# Substitutions in a minibinder against a Cylicocyclus nassatus C-type lectin domain-containing protein

The target is a C-type lectin domain-containing protein from Cylicocyclus nassatus.

Target sequence: MSSIKFLLFVWIPLTNSLVIPSSNGLISKNLSQSSASSHLNASNEAGPGLCESGWTYFDKTAACYKTFLDANAYDAEYICNALGGHLTSIHSLAENIFVAELARTGRPWKDAHDLTWIGLWAKGTGSKVWAWTDGTKVDYLDWIARDPQAHEDQRCVLLYSDNRLDSHYPPFYQKWDDYICAEKERSFVCKKTALHHITELHIRAITD

Starting binder sequence: SDEDEEKEKKAVKEIQEIIQEAIKKNAKGEESLDKTAEKVRAVMIKYLDIDPDDFDMEMLKYFIKQMVLAANQ

Backbone model:
């Protein structure tokens, strides 16, 4: 893979060794945020310390999640990678609801720039083959009522995490839509394996 | 491992040279983002044991463009 190895081996060392501004303000702003206001009732309150501060644990996936603001999908994936994770994958209805509620701002959406990036990307321009940026199996889909178009630039996937301003009937709420990766969005959600779970898997691999 | 670390250093050095050349070409209006991205991909495959089929070239081109633009500000 591709984006993680590129970011780890190329971007960070290049910004340190070239006289380039230390960050675009967007990446630096998102990386410096140590905690997020969470209005979710779905967080696992029984498992303190399973995630670092500002991240929310979800027991069904043994993973930690955090919502960030104001990025296009490429910058969002880079920020998530720098934090040890990826844009979130989604593998069940329960996870989809959790991610949507974690990303929910309470401010209605008016257009496609008011939505939330998740980690489902088309494998190429115009491709109908979708893959999670974290490399996990695509075993759950929740598209809006029509098939994704996967038009030329619409390789990235938005989650409708807020309701529309002028409707109490939200046919799109918690559904997915494809969109242009380079466009900025209101929110994105990072996901990474819980520190406790990573440590246990690593120990078993060594001792087995 | 020491071998992996040495490969990483070589990859970073070669990619830095490719990006520096792209920066110079961009200042002259001669830069080709597609050609630069293919050179970077070739270096990553050579040193970093990356599956040739697991590249997101649009993401790679996006970050190369950001580096070049930032350097020429």
């Amino acid at each position: 893979m591709s984006s993680i190895k590129f970011l780890l081996f190329v971007w960070i060392p290049l910004t340190n060794s070239l006289v380039i501004p230390s960050s675009n303000g967007l990446i630096s702003k998102n990386l410096s945020q140590s905690s997020a206001s969470s209005h979710l009732n779905a967080s696992n309150e029984a498992g303190p310390g399973l995630c670092e501060s500002g991240w929310t644990y979800f027991d069904k996936t043994a993973a930690c999640y955090k919502t960030f603001l104001d990025a296009n999908a490429y910058d969002a994936e880079y920020i998530c990678n720098a934090l040890g994770g990826h844009l979130t994958s989604i593998h069940s209805l329960a996870e989809n609801i959790f991610v949507a509620e974690l990303a929910r701002t309470g401010r209605p959406w008016k257009d496609a720039h008011d939505l939330t990036w998740i980690g489902l990307w088309a494998k190429g321009t115009g491709s109908k083959v979708w893959a999670w940026t974290d490399g996990t199996k695509v075993d759950y889909l929740d598209w809006i009522a029509r098939d994704p178009q996967a038009h030329e630039d619409q390789r990235c996937v938005l989650l409708y995490s807020d309701n529309r301003l002028d409707s109490h009937y939200p046919p799109f709420y918690q559904k997915w839509d494809d969109y242009i990766c380079a466009e900025k969005e209101r929110s994105f959600v990072c996901k990474k394996t819980a520190l406790h779970h990573i440590t246990e898997l690593h120990i078993r691999a060594i001792t087995d | 491992s020491d071998e992996d670390e040495e490969k990483e250093k070589k990859a970073v050095k070669e990619i830095q040279e490719i990006i520096q050349e792209a920066i110079k070409k961009n200042a002259k209006g001669e830069e080709s983002l597609d050609k630069t991205a293919e050179k970077v991909r070739a270096v990553m495959i050579k040193y970093l044991d990356i599956d040739p089929d697991d590249f997101d070239m649009e993401m790679l081109k996006y970050f190369i463009k950001q580096m070049v633009l930032a350097a020429n500000q």

All structures and outcomes here are computed rather than measured, with each effect judged by comparing predicted interfaces.

1. The first variant puts F63I into the starting design, our initial template. Binder F63, in helix 3, rests against target W11, Y74 and Y78. F63I probably impairs predicted binding, so F63 stays. The variant cannot be placed on the target with confidence, leaving no new contacts to interpret. A small, branched side chain may be a poor replacement for a ring among these aromatic neighbors.

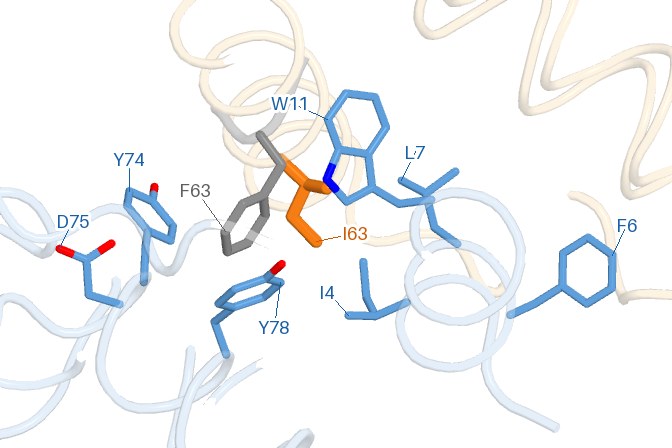
F63I with target residues including W11, Y74 and Y78, showing the old side chain in gray, the new one in orange and the target's residues in blue. In every panel, a dashed line is a polar contact in that particular model; the description keeps to bonds found in a majority of the models.

2. I50M changes a binder loop residue that only grazes target S2. The predicted binding verdict is neutral, and the template keeps I50. The binder shifts and its methionine lies against target S3, but a small polar partner presumably offers little hydrophobic surface to bury.

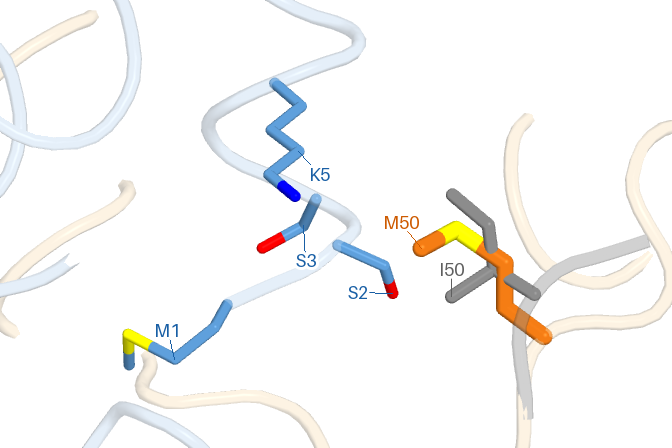
I50M with target M1, S2, S3 and K5.

3. F63Y adds a hydroxyl to the binder ring that meets target W11, Y74 and Y78. In this variant the binder's modelled hold is stronger, and it becomes the template. Y63 contacts target L7, W11 and Y74, and hydrogen-bonds to the backbone of Y74 and D75 and to the D75 side chain. Among other adjustments, binder Y62 gives up its own bond to target D75. Tyrosine likely suits the site because it preserves aromatic packing while engaging nearby polar groups.

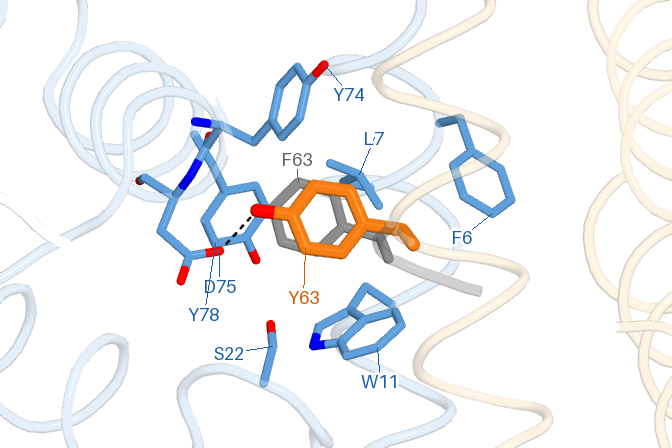
F63Y with target residues including L7, W11, Y74 and D75.

4. This variant combines P52L in the binder's loop with V68I and A70K in helix 3. P52 and V68 have no consistent target contact, while A70 brushes target V19 and P21. The combination probably improves predicted binding by a large margin, and all three enter the template. L52 meets target F6, whereas I68 and K70 have no stable partners. The binder repositions, losing some contacts from helices 1 and 2. Its D54 now lies against target W121 and forms a salt bridge with target K123, and its F55 reaches target Y74. That rearrangement may explain the gain, but no single substitution can be credited.

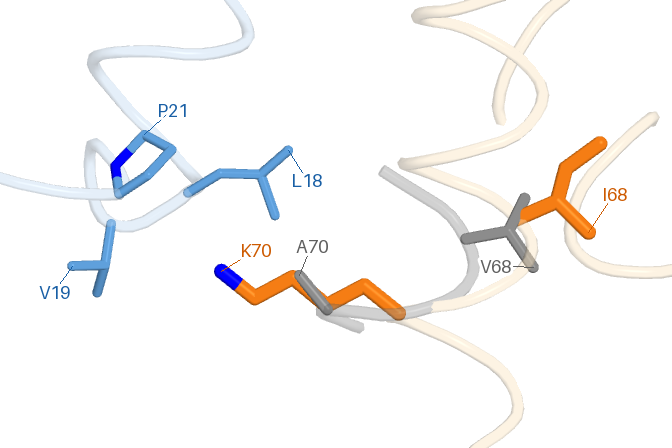
A70K and V68I with target L18, V19 and P21.

5. D54N removes the charge from the binder loop residue that touches target W121 and pairs with K123. Looking at D54N, the computed binding verdict is unfavorable, so D54 is retained. N54 merely skims target S3, and binder F55 comes away from target Y74, E77 and W121. Binder D56 and E58 pick up contacts with target R155, apparently without compensating. Since asparagine is nearly the same size as aspartate, the lost charge is the likely cause.

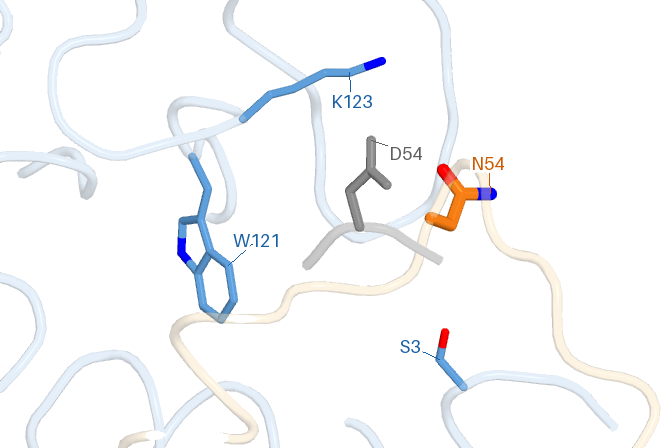
D54N with target S3, W121 and K123.

6. D54Q and F55A come together. Binder D54 contacts target W121 and K123, while F55, in helix 3, nestles among target Y74, E77, W121 and T133. The binder's predicted hold is weaker, and the template stands. Q54 touches target K123 and hydrogen-bonds to its backbone, and A55 reaches only target W121 and T133. Losing the salt bridge, the broad ring surface or both could account for the result.

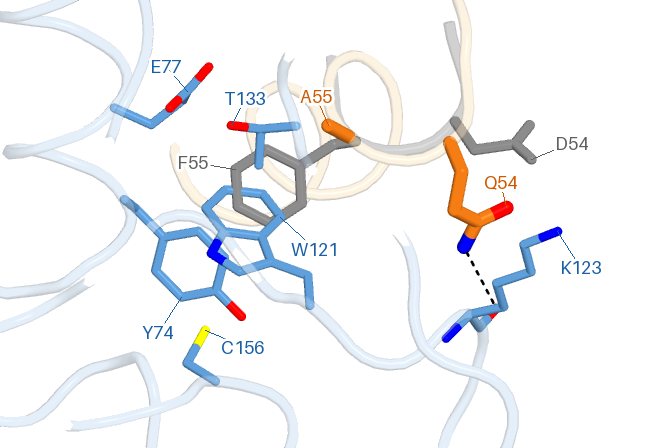
F55A and D54Q with target Y74, E77, W121, K123, T133 and C156.

7. I50A shortens a binder loop residue that, in the current template, leans on target K5. It probably makes no difference to predicted binding and is not adopted. A50 has no lasting contact, while binder D56 gains a salt bridge to target K5. Together with I50M, this suggests that position 50 contributes little.

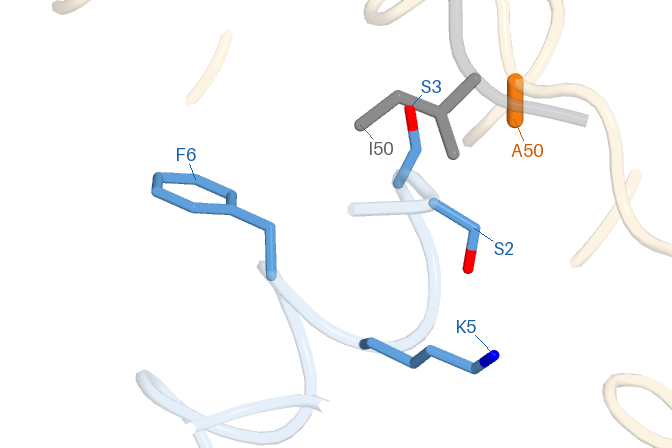
I50A with target S2, S3, K5 and F6.

8. D53Q and D56A remove two binder carboxylates. D53, in the loop, is in marginal contact with target T133, and D56, in helix 3, hydrogen-bonds to target S3. The predicted binding verdict is favorable, and this variant becomes the template. The binder shifts, but neither new residue engages the target consistently, so the contacts do not explain the gain.

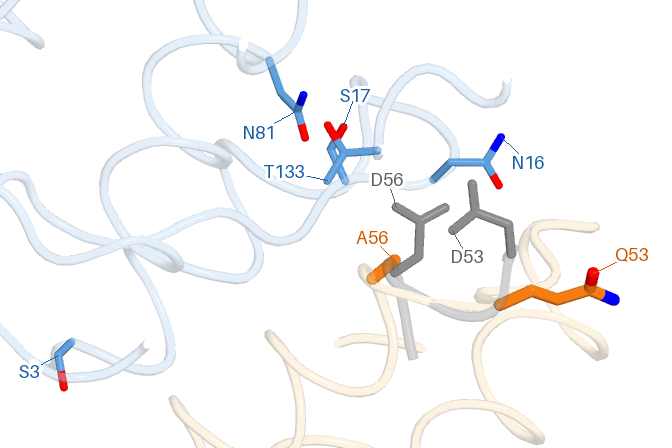
D56A and D53Q with target residues including S3 and T133.

9. M59W and Y62L both alter binder helix 3. M59 lies against target E77 and Y78, while Y62 touches target Y74 and hydrogen-bonds to N72. In this variant the modelled hold is far weaker, and neither substitution is kept. Both new side chains contact only target Y74, and binder Y63 loses its hydrogen bonds to target Y74 and D75. The bulky indole, the missing phenol or both may push the helix out of position.

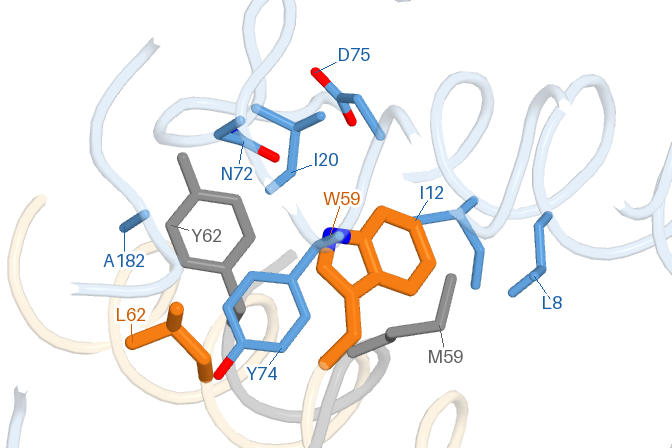
M59W and Y62L with target residues including N72, Y74 and D75.

10. E8T replaces a residue in binder helix 1 that has no regular target partner. It probably leaves predicted binding unchanged, and the template keeps E8. T8 also finds no partner despite a shift in the binder's placement, consistent with a position outside the interface.

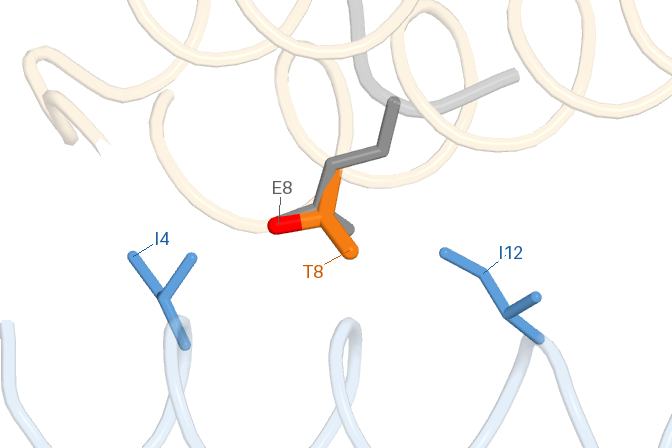
E8T with target I4 and I12.

11. D51A and L52A trim two binder loop residues, neither of which maintains a target contact in the present template. For this pair, the computed binding verdict is unfavorable, so both are dropped. A51 stays free and A52 grazes target S3, while the binder moves and brings helix 1 against target F6, V10 and L14. Direct contacts do not explain the loss, though the loop might help position helix 3.

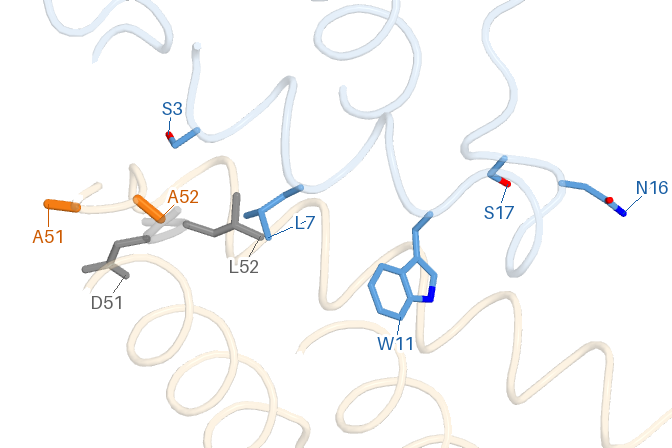
L52A and D51A with target residues including S3, L7 and W11.

12. D54W is paired with Y62M. Binder D54 supplies the salt bridge to target K123 and touches W121, and binder Y62 engages target N72 and Y74. The binder's predicted hold is much weaker, and the template is unchanged. W54 spreads over target W121, K123, A131 and T133, while M62 retains only target Y74. Binder F55 loses target Y74 and C156, and binder Y63 loses its bond to the Y74 backbone. The added packing seemingly cannot replace the lost interactions, although either substitution could be responsible.

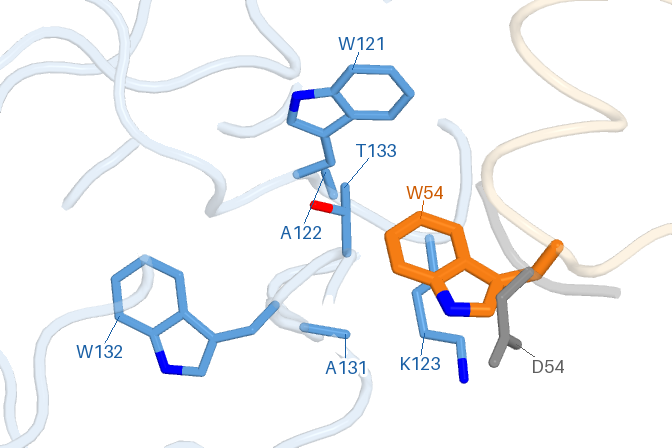
D54W with target residues including W121, K123, A131 and T133.

13. I19K, L48I and M59S change binder helices 1, 2 and 3, respectively. Of the old residues, only M59 has steady contacts, with target E77 and Y78. The set probably impairs predicted binding severely and is not carried forward. K19, I48 and S59 meet target L14, F6 and Y74, respectively, and binder Y63 loses its bond to the backbone of target D75. Serine may be too short to replace methionine's packing, but its effect is not isolated.

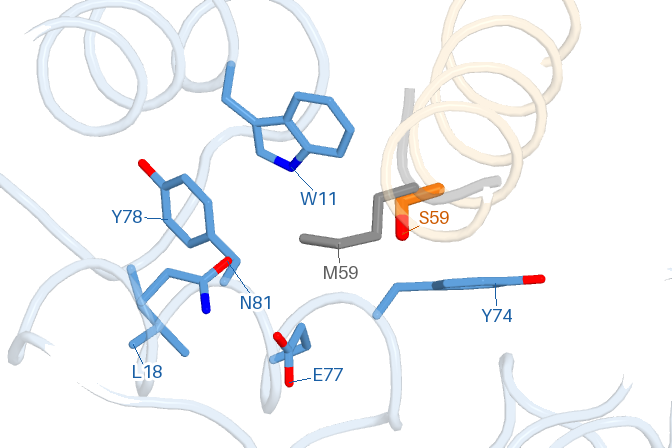
M59S with target residues including Y74, E77 and Y78.

14. Here I19R and E58Q accompany M59S. Binder I19 has no settled contact, E58 touches target W121 and forms a salt bridge with R155, and M59 rests on target E77 and Y78. The predicted binding verdict is strongly unfavorable, so the template stays. R19 reaches target P13 and L14, Q58 contacts target W121 and Q154 without the salt bridge, and S59 scarcely reaches target Y74. M59S is a suspect because it is shared with the previous variant, but both also put a positive charge at binder position 19, and the lost salt bridge may matter too.

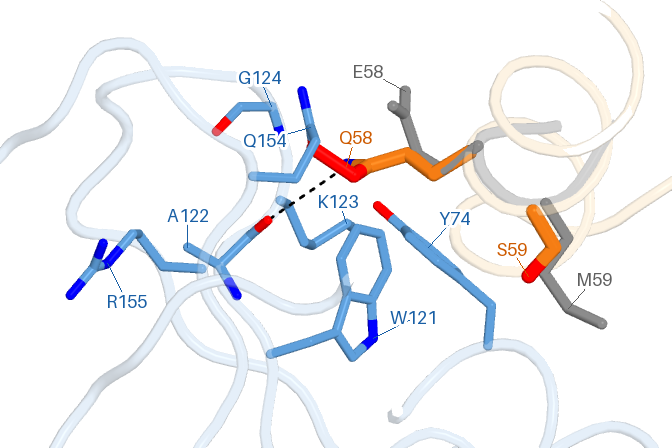
E58Q and M59S with target residues including Y74, W121, Q154 and R155.

15. Q20I puts a hydrophobic side chain in binder helix 1, where Q20 has no persistent target contact. The modelled hold is essentially unchanged, and Q20 is kept. I20 likewise stays off the target, which may be why it matters little. The shifted binder brings its M67 against target W11 without evident benefit.

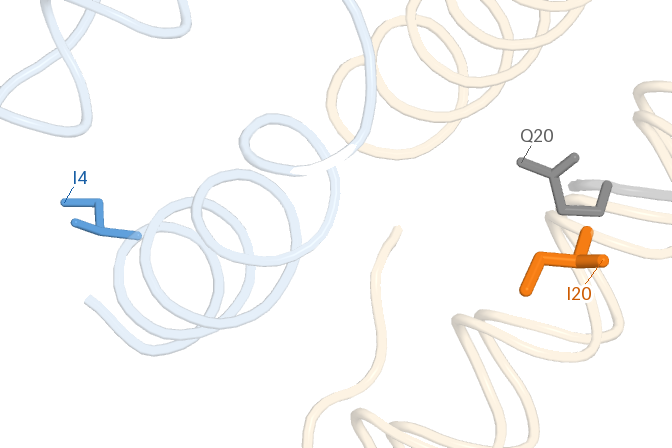
Q20I with target I4.

The best design overall is variant 8, which carries P52L, D53Q, D56A, F63Y, V68I and A70K. It is predicted to bind far better than the starting design, and its interface is modelled with confidence.

Final binder sequence: SDEDEEKEKKAVKEIQEIIQEAIKKNAKGEESLDKTAEKVRAVMIKYLDIDLQDFAMEMLKYYIKQMILKANQ

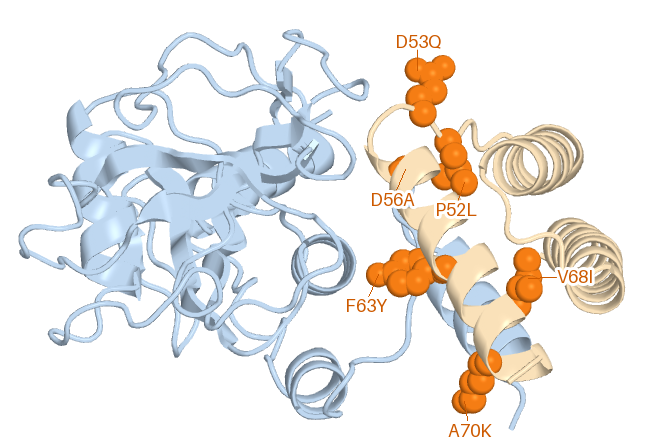
The whole final complex, with the target in pale blue, the binder in pale orange and side chains that differ from the start as orange spheres.

The predictions favor an interface carried by binder helix 3 and the loop just before it. Single substitutions give the clearest support to tyrosine at position 63, whose ring and hydroxyl suit target Y74 and D75, and to aspartate at 54, which pairs with target K123. The other preferences are inferred from contacts and combined substitutions: phenylalanine at 55 against target Y74, E77, W121, T133 and C156; glutamate at 58 beside target W121 and R155; a long, flexible methionine at 59 across target E77 and Y78; and tyrosine at 62 to reach target N72 and Y74.

The predictions disfavor isoleucine at binder position 63 and loss of the charge at 54. They also argue, less directly, against shrinking 55, neutralizing 58, making 59 much smaller or bulkier, replacing the tyrosine at 62, placing a positive charge at 19, or trimming D51 and L52 together. The substitutions tried at binder positions 8, 20 and 50 make little predicted difference.